# Mutating a nanobody against NapD

The surface that this nanobody covers on the chaperone NapD from Hyphomicrobium is built mainly from β-strands, with hydrophobic side chains lying among polar and charged ones.

Target sequence: MRDSDRGAVVHISSAVIRCLPAAVETVRGCIEALGMAEVVHVEGNKLIVIIEGPSSGTVGDCLTQISAYEGVVSAAMVYEQVEPAESAGEEA

Starting nanobody: QVQLQESGGGLVQAGGSLRLSCAASGSTSRILATTWYRQAPGKQREWVATMFPSGRTRYASSVEGRFTLSRDNAKNTVYLQMNSLKPEDTAVYYCNLIEVYGGYWGQGTQVTVSS

Modelled complex:
């Protein structure tokens, strides 16, 4: 039941995390400790983050966890990777 | 904006190797991830591997241990080294570049593995 065509789905999302200026480094460390997220850029009090997981639900749970860290003002998904065009076209 | 060019596909016998390339040009400082997908005829496109800006990599279980991502920062190019190829690896391979607000897809490069 663990065929290659069933285990080859991943969800990748970009997110913008806004936090208090004093919390930026602590929040960065907490995000990177999750093991499914990486802080790509820090622009002042904004952290640009990429998150990957096996489902949209798992990625969403990660964002919810980040939003609860001390010093985080908001955590918003900006882009979610959609399925390839063939699958998307058949679902239209 | 980012432009990408895929290359490196071809025909190879089972057990052989190929290296795919995904070259990016333009405003590459905004790239958050480079991802390879593949799609066999009549099947859903499936994730193969992702490289993050730190150099961290993730692989689908079906290719782990056989495929390796690497990059050449001077050329803004990510490579997918495919070893120990099997007929089930036959597919069109697509490079995907993810940035903050969206993604870019290549036209794909065909990989055919014969027995």
């Amino acid at each position: 039941m663990r065929d290659s065509d069933r285990g080859a789905v991943v969800h990748i999302s970009s997110a913008v995390i806004r936090c208090l200026p004093a919390a930026v480094e602590t929040v960065r460390g907490c995000i990177e400790a999750l093991g499914m997220a990486e802080v790509v850029h820090v622009e002042g009090n904004k952290l640009i983050v990429i998150i990957e997981g096996p489902s949209s639900g798992t990625v969403g749970d990660c964002l919810t966890q980040i939003s609860a860290y001390e010093g985080v003002v908001s955590a918003a998904m900006v882009y979610e990777q959609v399925e390839p065009a063939e699958s998307a076209g058949e679902e239209a | 904006q980012v432009q990408l060019q895929e290359s490196g596909g071809g025909l190879v016998q089972a057990g052989g190797s190929l290296r795919l390339s995904c070259a990016a040009s333009g405003s590459t400082s905004r790239i958050l991830a480079t991802t390879w997908y593949r799609q066999a005829p009549g099947k859903q496109r499936e994730w193969v591997a992702t490289m993050f800006p730190s150099g961290r990599t993730r692989y689908a279980s079906s290719v782990e241990g056989r495929f390796t991502l690497s990059r050449d920062n001077a050329k803004n190019t990510v490579y997918l080294q495919m070893n120990s190829l099997k007929p089930e690896d036959t597919a069109v391979y697509y490079c995907n570049l993810i940035e903050v607000y969206g993604g870019y897809w290549g036209q794909g490069t065909q990989v055919t593995v014969s027995s």

Every structure here is predicted, and every outcome is computed from those structures, not measured. Mutations are always in the binder, whose numbering runs sequentially along the chain and follows no antibody scheme. Each trial is made on the best design so far and compared with it.

## Trial 1: Leu32→Asp + Thr35→Asn + Ile98→Val

Q: What follows from a more polar CDR1 and a smaller CDR3 residue?

A: Computed binding goes down, and no reliable pose emerges. Leu32 originally rests against target Ser14, Val40, Ile48 and Ile50, while Ile98 meets target Ile12, Tyr79 and Gln81. Burying aspartate in that largely hydrophobic patch is probably costly, though the mutations are not tested separately.

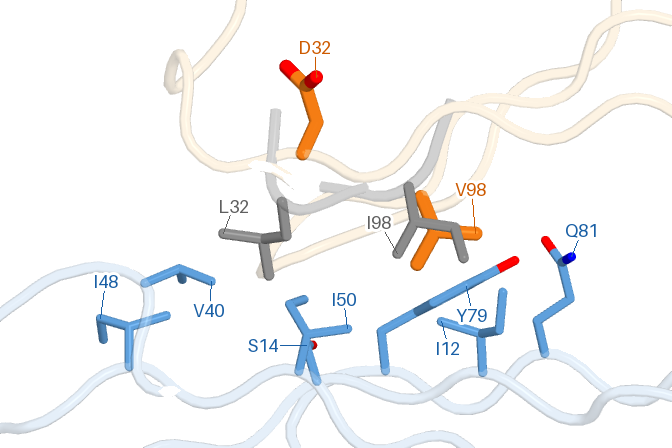
Ile98→Val and Leu32→Asp near target Ile12, Val40 and Ile48, with old side chains gray, new ones orange and target residues blue. Throughout, dashed lines are the polar contacts of just the one model drawn; a bond that most other predictions lack is treated as absent in the text.

## Trial 2: Phe52→Tyr + Ser54→Arg + Val100→Lys

Q: How do an added hydroxyl and two positive charges fare?

A: The design ranks worse, with its placement uncertain. In the start, Phe52 lies against target Ile50 and Glu52, Ser54 hydrogen-bonds to target Glu38, and Val100's backbone bonds to target Ser14. The long, charged replacements may not fit these close contacts.

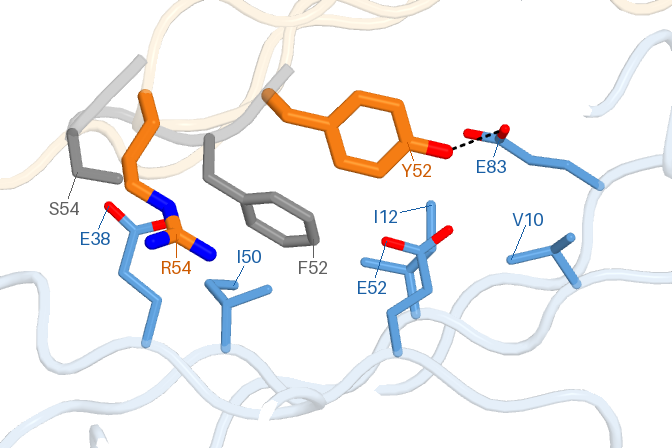
Phe52→Tyr and Ser54→Arg near target Glu38, Ile50 and Glu52.

## Trial 3: Phe52→Leu + Ser54→Phe + Ile98→Arg

Q: What if CDR2's ring moves and CDR3 takes a charge?

A: The predicted effect is negative, and the model cannot settle on a pose. Phenylalanine lacks the hydroxyl that Ser54 offers target Glu38, and arginine would bring charge beside hydrophobic target Ile12. Either could be responsible.

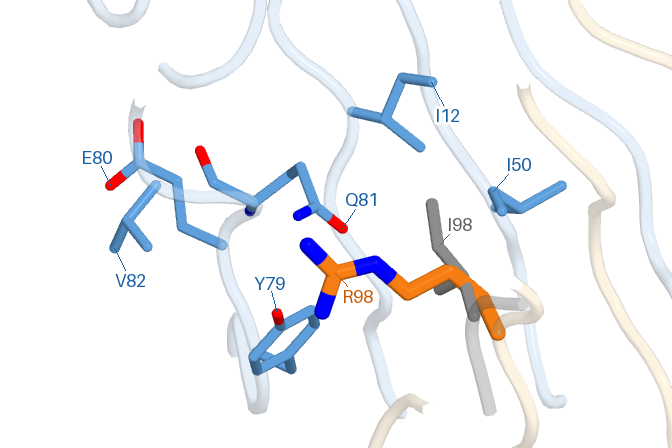
Ile98→Arg near target Ile12, Tyr79 and Gln81, with the variant laid onto the earlier design's pose.

## Trial 4: Arg30→Ile + Phe52→Leu + Pro53→Ser

Q: What comes of removing a charge, a ring and a proline?

A: A predicted gain makes this the best design so far. Arg30 has no lasting contact, whereas Ile30 packs against target His41. Leu52 meets target Glu38 and Glu52 in place of Ile50 and Glu52, and Ser53 keeps proline's contact with target Val40.

The binder shifts, bringing Val100 against target Ile48 and breaking Ser54's backbone bond to target Glu38. The added hydrophobic packing may explain the gain, and all three mutations carry forward.

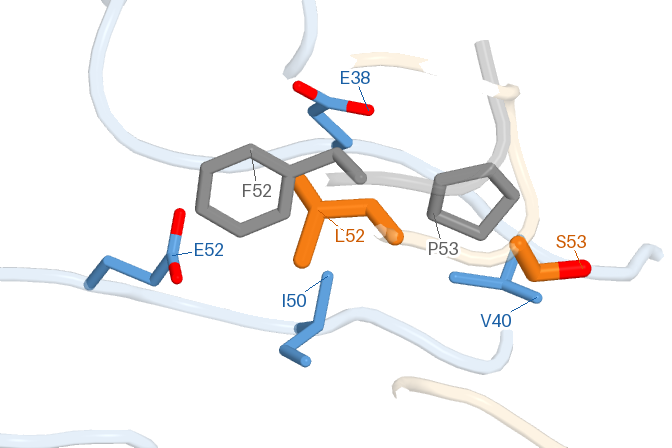
Phe52→Leu and Pro53→Ser near target Glu38, Val40, Ile50 and Glu52.

## Trial 5: Arg58→Tyr + Ile98→Met + Glu99→Thr

Q: What happens with tyrosine in CDR2 and neighbouring changes in CDR3?

A: Computed binding goes down sharply. Arg58 gives up a salt bridge to target Glu52, Ile98's packing is altered, and Glu99 only grazes target Ser14 to begin with. Without a dependable pose, the cause stays open.

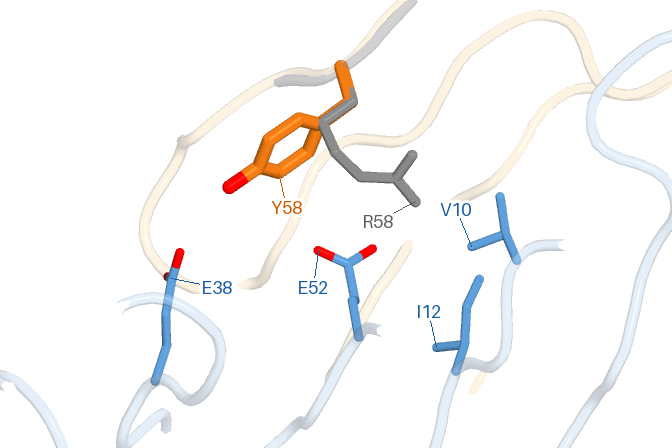
Arg58→Tyr near target Val10 and Glu52, with the variant laid onto the earlier design's pose.

## Trial 6: Ile30→Leu + Asn96→Ser + Val100→Pro

Q: How do leucine, serine and proline compare with the residues they replace?

A: They bring a predicted loss. Leu30 still meets target His41, Ser96 still hydrogen-bonds to target Gln81, and Pro100 keeps both the backbone bond to target Ser14 and the packing on Ile48. These unchanged contacts do not explain the result.

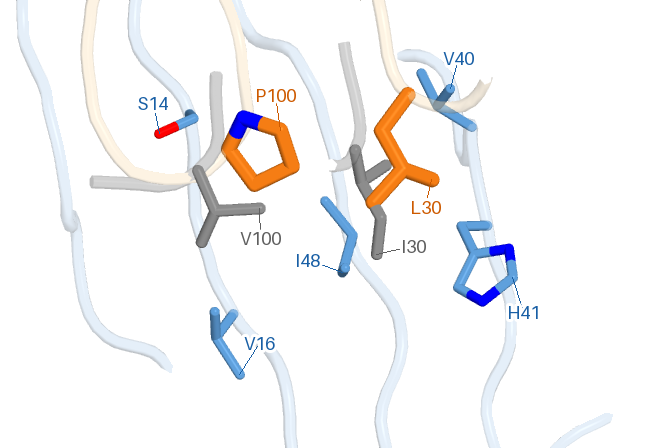
Val100→Pro and Ile30→Leu near target Ser14, His41 and Ile48.

## Trial 7: Ile98→Val + Val100→Leu + Gly102→Pro

Q: What does reshaping CDR3 with nonpolar residues do?

A: The variant ranks far worse and has no trustworthy pose. Valine shortens the side chain facing target Ile12, and leucine lengthens the one facing target Ile48. Gly102 hardly reaches target Tyr79, but proline there could restrict the loop's shape.

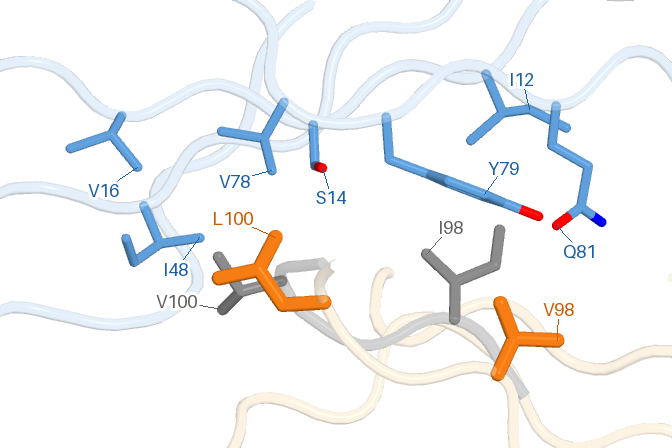
Val100→Leu and Ile98→Val near target Ile12, Ile48 and Tyr79.

## Trial 8: Ser53→Arg + Tyr101→Pro + Gly102→Pro

Q: What is the effect of a CDR2 arginine and consecutive CDR3 prolines?

A: The predicted effect is strongly negative, leaving the pose unresolved. Arginine may crowd target Val40, where Ser53 sits. The prolines remove Tyr101's ring from target Val78 and probably constrain the backbone.

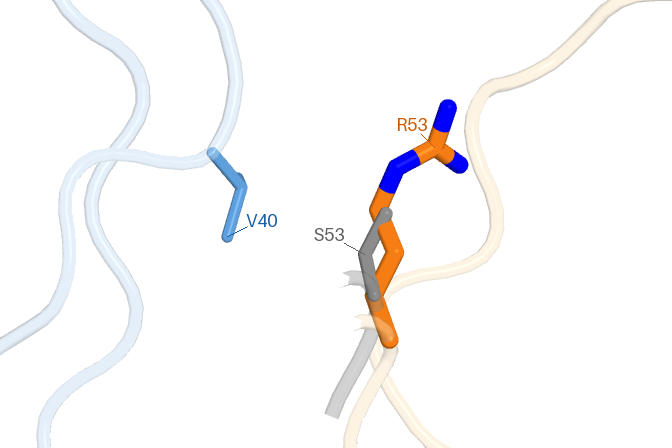
Ser53→Arg beside target Val40.

## Trial 9: Arg58→Asn + Asn96→Gly + Ile98→Phe

Q: What if two side chains shrink while another becomes aromatic?

A: The result is a large predicted loss, with no clear placement. Asn58 cannot form the salt bridge to target Glu52, and Gly96 has no side chain for the hydrogen bond to target Gln81. Phenylalanine may also be too bulky between target Ile12 and Tyr79.

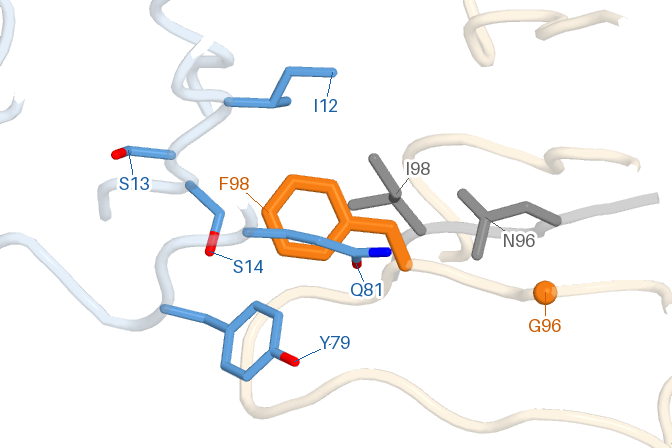
Ile98→Phe and Asn96→Gly near target Ile12, Tyr79 and Gln81.

## Trial 10: Ile30→Leu + Asn96→Phe + Ile98→Leu

Q: Where do two leucines and a new ring leave the design?

A: It ranks worse. Leu30 stays on target His41, while Phe96 exchanges a hydrogen bond to target Gln81 for packing on Tyr79 and Gln81. Leu98 keeps target Ile12 and Tyr79 but loses Gln81, and a shifted pose takes Ser53 off target Val40. The new packing apparently fails to repay these losses.

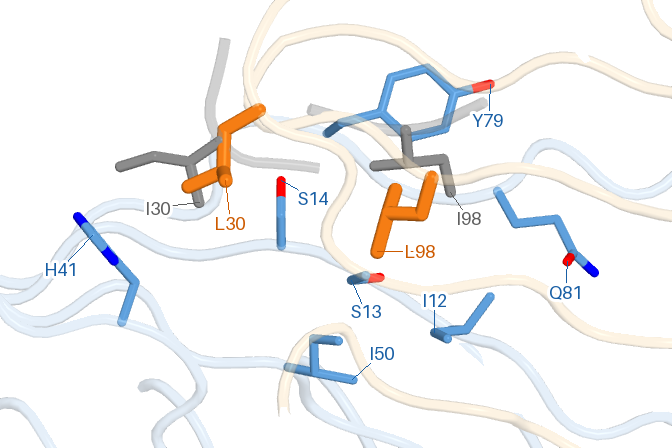
Ile98→Leu and Ile30→Leu near target Ile12, His41 and Tyr79.

## Trial 11: Leu52→Val + Ser54→Asp + Gly102→Asp

Q: How does the binder respond to a valine and two acids?

A: Computed binding goes down steeply, and no pose is convincing. Asp54 replaces a hydrogen-bond partner of target Glu38 with a like charge, so repulsion is plausible. Val52 also has less reach toward target Glu38 and Glu52.

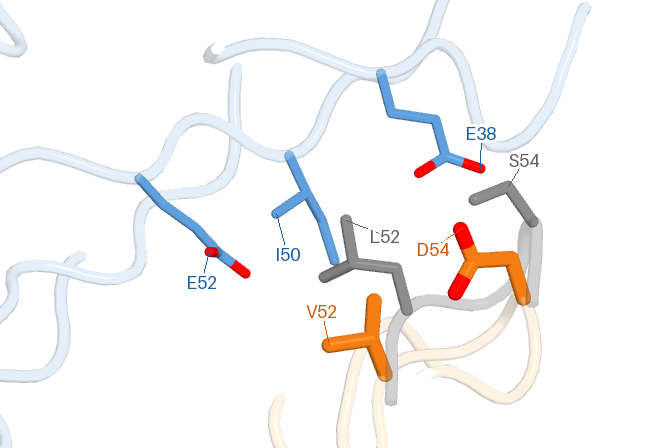
Leu52→Val and Ser54→Asp near target Glu38, Ile50 and Glu52.

## Trial 12: Ile98→Gln + Tyr101→Phe + Gly102→Ser

Q: What does redistributing CDR3's polar groups do?

A: A predicted loss follows, with the pose in doubt. Phe101 retains the kind of ring that meets target Val78. The likelier problem may be Gln98, which offers an amide where isoleucine packs against target Ile12 and Tyr79.

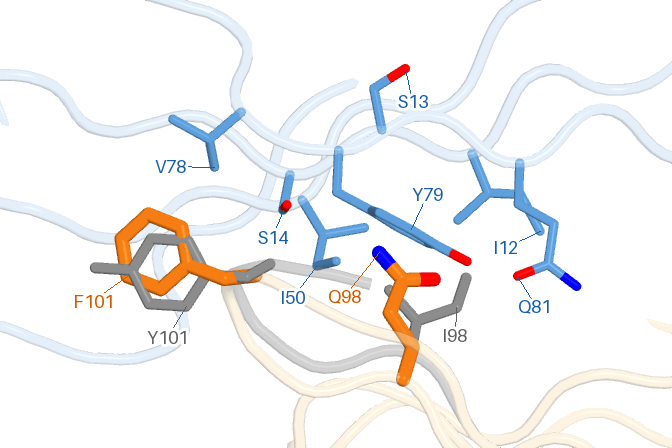
Ile98→Gln and Tyr101→Phe near target Ile12, Val78 and Tyr79.

## Trial 13: Arg56→Asn + Arg58→Ser + Gly103→Leu

Q: What follows from replacing both CDR2 arginines and a CDR3 glycine?

A: The design ranks far worse and cannot be placed reliably. Arg56 and Arg58 form salt bridges to target Glu38 and Glu52 respectively, which neither replacement can do. Leucine also adds bulk where Gly103 skims target Tyr79.

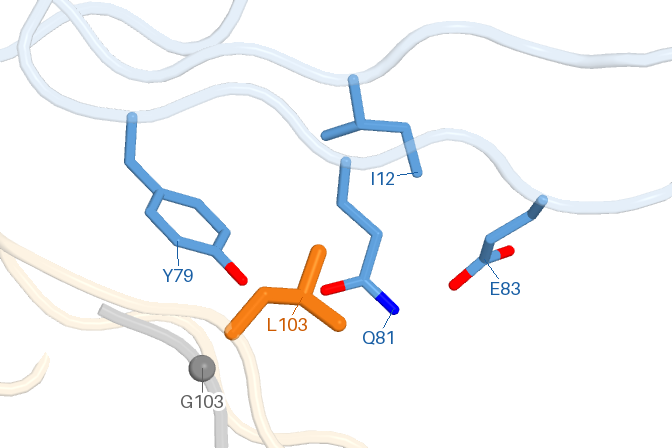
Gly103→Leu near target Tyr79 and Gln81.

## Trial 14: Leu32→Val + Ser54→Asp + Tyr101→Phe

Q: What happens with one mutation in each CDR?

A: The predicted effect is heavily negative, with no settled pose. Valine may fall short of the patch Leu32 covers at target Ser14, Val40 and Ile48. Asp54 again risks repelling target Glu38, though neither explanation is isolated.

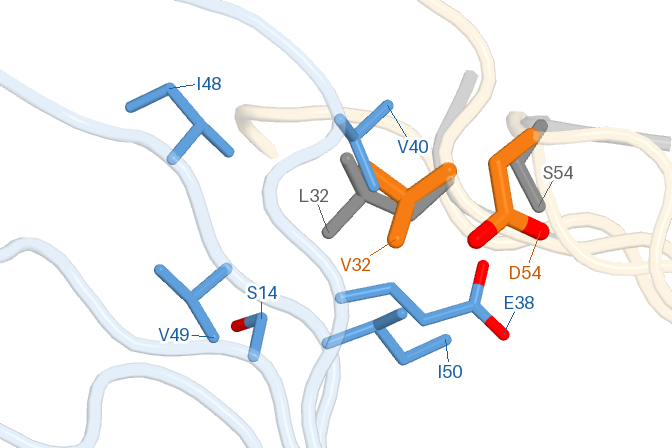
Leu32→Val and Ser54→Asp near target Glu38, Val40 and Ile48, with the variant laid onto the earlier design's pose.

## Trial 15: Arg58→Tyr + Ile98→Met + Gly102→Gln

Q: How do Tyr58 and Met98 fare alongside a glutamine?

A: Computed binding goes up greatly, and all three enter the best design so far. Tyr58 trades the salt bridge for a hydrogen bond to target Glu52 and packs against target Val10, Glu52, Ala85, Ala88 and Gly89. Flexible Met98 keeps target Ile12 and Tyr79, leaves Gln81, and reaches Ser13 and Ser14. Gln102, like glycine, only brushes target Tyr79.

In the shifted pose, Ile30 adds target Val40, and Thr35 and Tyr37 hydrogen-bond to target Gln81 and Glu83 respectively. Ser54's side-chain bond to target Glu38 and Asn96's bond to target Gln81 disappear.

Broader packing plausibly drives the gain. Yet trial 5 has the same Tyr58 and Met98, so the outcome depends on positions 99 and 102 in a way their faint contacts do not explain.

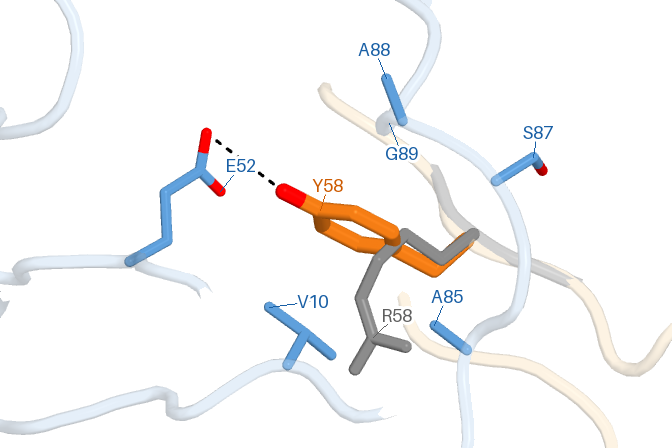
Arg58→Tyr near target Val10, Glu52, Ala85 and Ala88, with the old binder laid onto the new pose.

## Trial 16: Leu52→Phe + Ser54→Lys + Gln102→Leu

Q: What if Phe52 returns, together with lysine and leucine?

A: There is a large predicted loss, and the pose becomes uncertain. Leu52 now nestles against target Ile12, Ile50 and Glu52, where the original ring may no longer fit. Ser54's backbone bonds to target Glu38, and lysine could disturb that close approach despite its complementary charge.

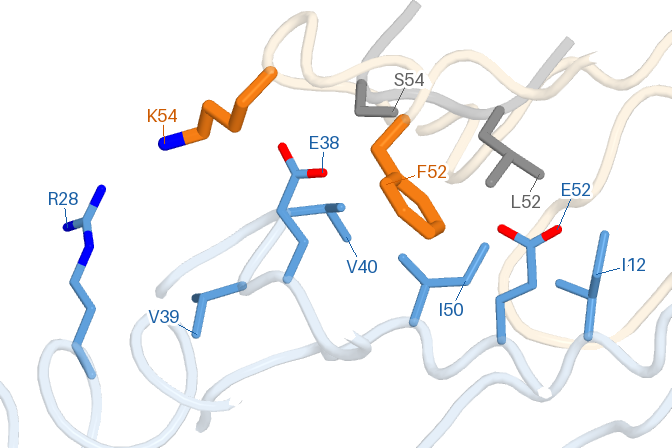
Leu52→Phe and Ser54→Lys near target Ile12, Glu38, Ile50 and Glu52.

## Trial 17: Leu52→Ile + Asn96→Lys + Glu99→Thr

Q: What comes of an isomer swap and a more positive CDR3?

A: The predicted effect is positive, and this becomes the best design so far. Ile52 keeps leucine's partners. Where Asn96 scarcely reaches target Gln81, the longer Lys96 hydrogen-bonds to target Tyr79 and Gln81, a plausible source of the gain.

Val100 adds packing on target Ser14, while Thr57 loses a bond to the backbone of target Glu90. Thr99 remains peripheral, and its presence here shows that it is tolerated in this setting, whatever its role in trial 5.

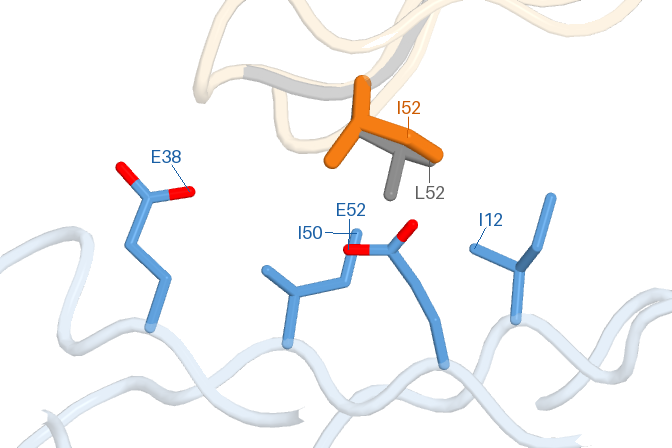
Leu52→Ile near target Ile12, Ile50 and Glu52.

## Trial 18: Ile30→Ser + Leu32→Thr + Thr35→Trp

Q: How does CDR1 fare with two small polar residues and a tryptophan?

A: It ranks far worse, without a credible pose. Serine and threonine offer less hydrophobic surface to target Val40, His41 and Ile48. Tryptophan also replaces the Thr35 hydroxyl that bonds to target Gln81 with a bulky ring.

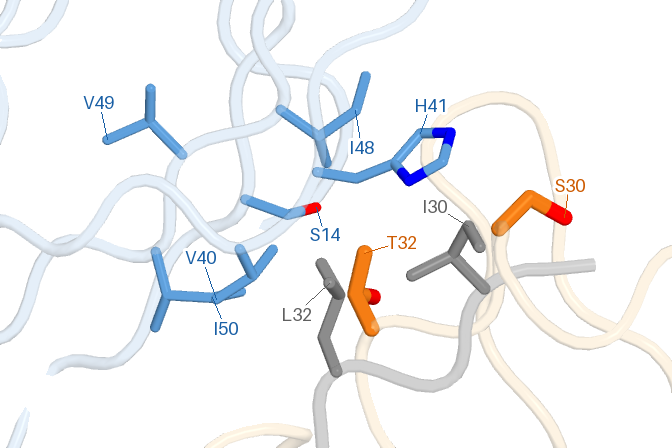
Leu32→Thr and Ile30→Ser near target Val40, His41 and Ile48.

## Trial 19: Leu32→Tyr + Thr35→Val + Lys96→Asp

Q: What do a ring, a valine and a charge reversal produce?

A: Computed binding goes down markedly, and the placement is unreliable. Tyr32 may overfill the space by target Val40 and Ile48. Val35 lacks the hydroxyl for target Gln81, and Asp96 cannot reproduce lysine's hydrogen-bond donation to target Tyr79 and Gln81.

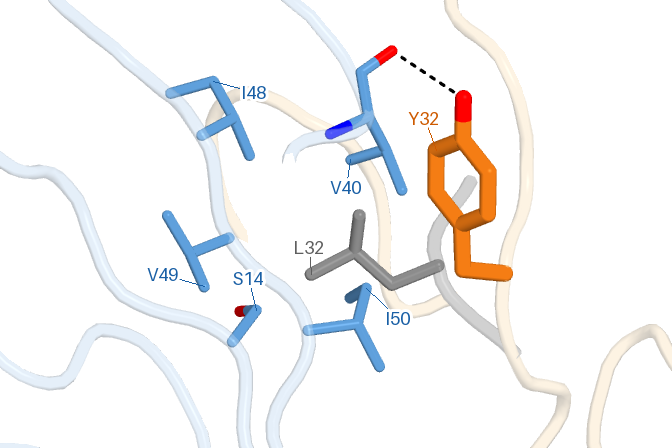
Leu32→Tyr near target Ser14, Val40 and Ile48.

## What this target wants from a binder

The best design overall comes from trial 17. It has a confidently predicted interface and ranks far better than the start, carrying Arg30→Ile + Phe52→Ile + Pro53→Ser + Arg58→Tyr + Asn96→Lys + Ile98→Met + Glu99→Thr + Gly102→Gln.

Final sequence: QVQLQESGGGLVQAGGSLRLSCAASGSTSIILATTWYRQAPGKQREWVATMISSGRTYYASSVEGRFTLSRDNAKNTVYLQMNSLKPEDTAVYYCKLMTVYQGYWGQGTQVTVSS

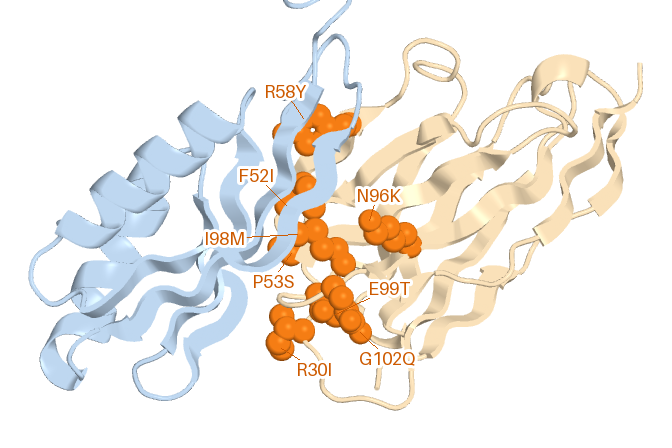
The final complex, with the target pale blue, the binder pale orange and side chains that differ from the start shown as orange spheres.

The predictions favor medium-sized hydrophobic side chains across the strands. Binder Ile30 and Leu32 cover target Val40, His41 and Ile48, Ile52 meets target Ile12 and Ile50, and Met98 spans target Ile12 to Ser14 and Tyr79. Val100 and Tyr101 cover target Val78, with Val100's backbone bonded to target Ser14.

Around this core, the models favor hydrogen-bonding groups. Small Ser53 and Ser54 face target Glu38, Arg56 and Tyr58 engage target Glu52, Thr35 and Lys96 meet target Gln81, and Tyr37 bonds to target Glu83. Tyr58 and framework Trp47 add aromatic packing against the target loop around Ala85.

The predictions disfavor variants that replace Leu32, put polar or charged residues at 98, put acid or bulk at 54, or place proline in CDR3 at 100 to 102. Because every trial combines mutations, these preferences are inferences about combinations, and the same mutation can fare very differently with different companions.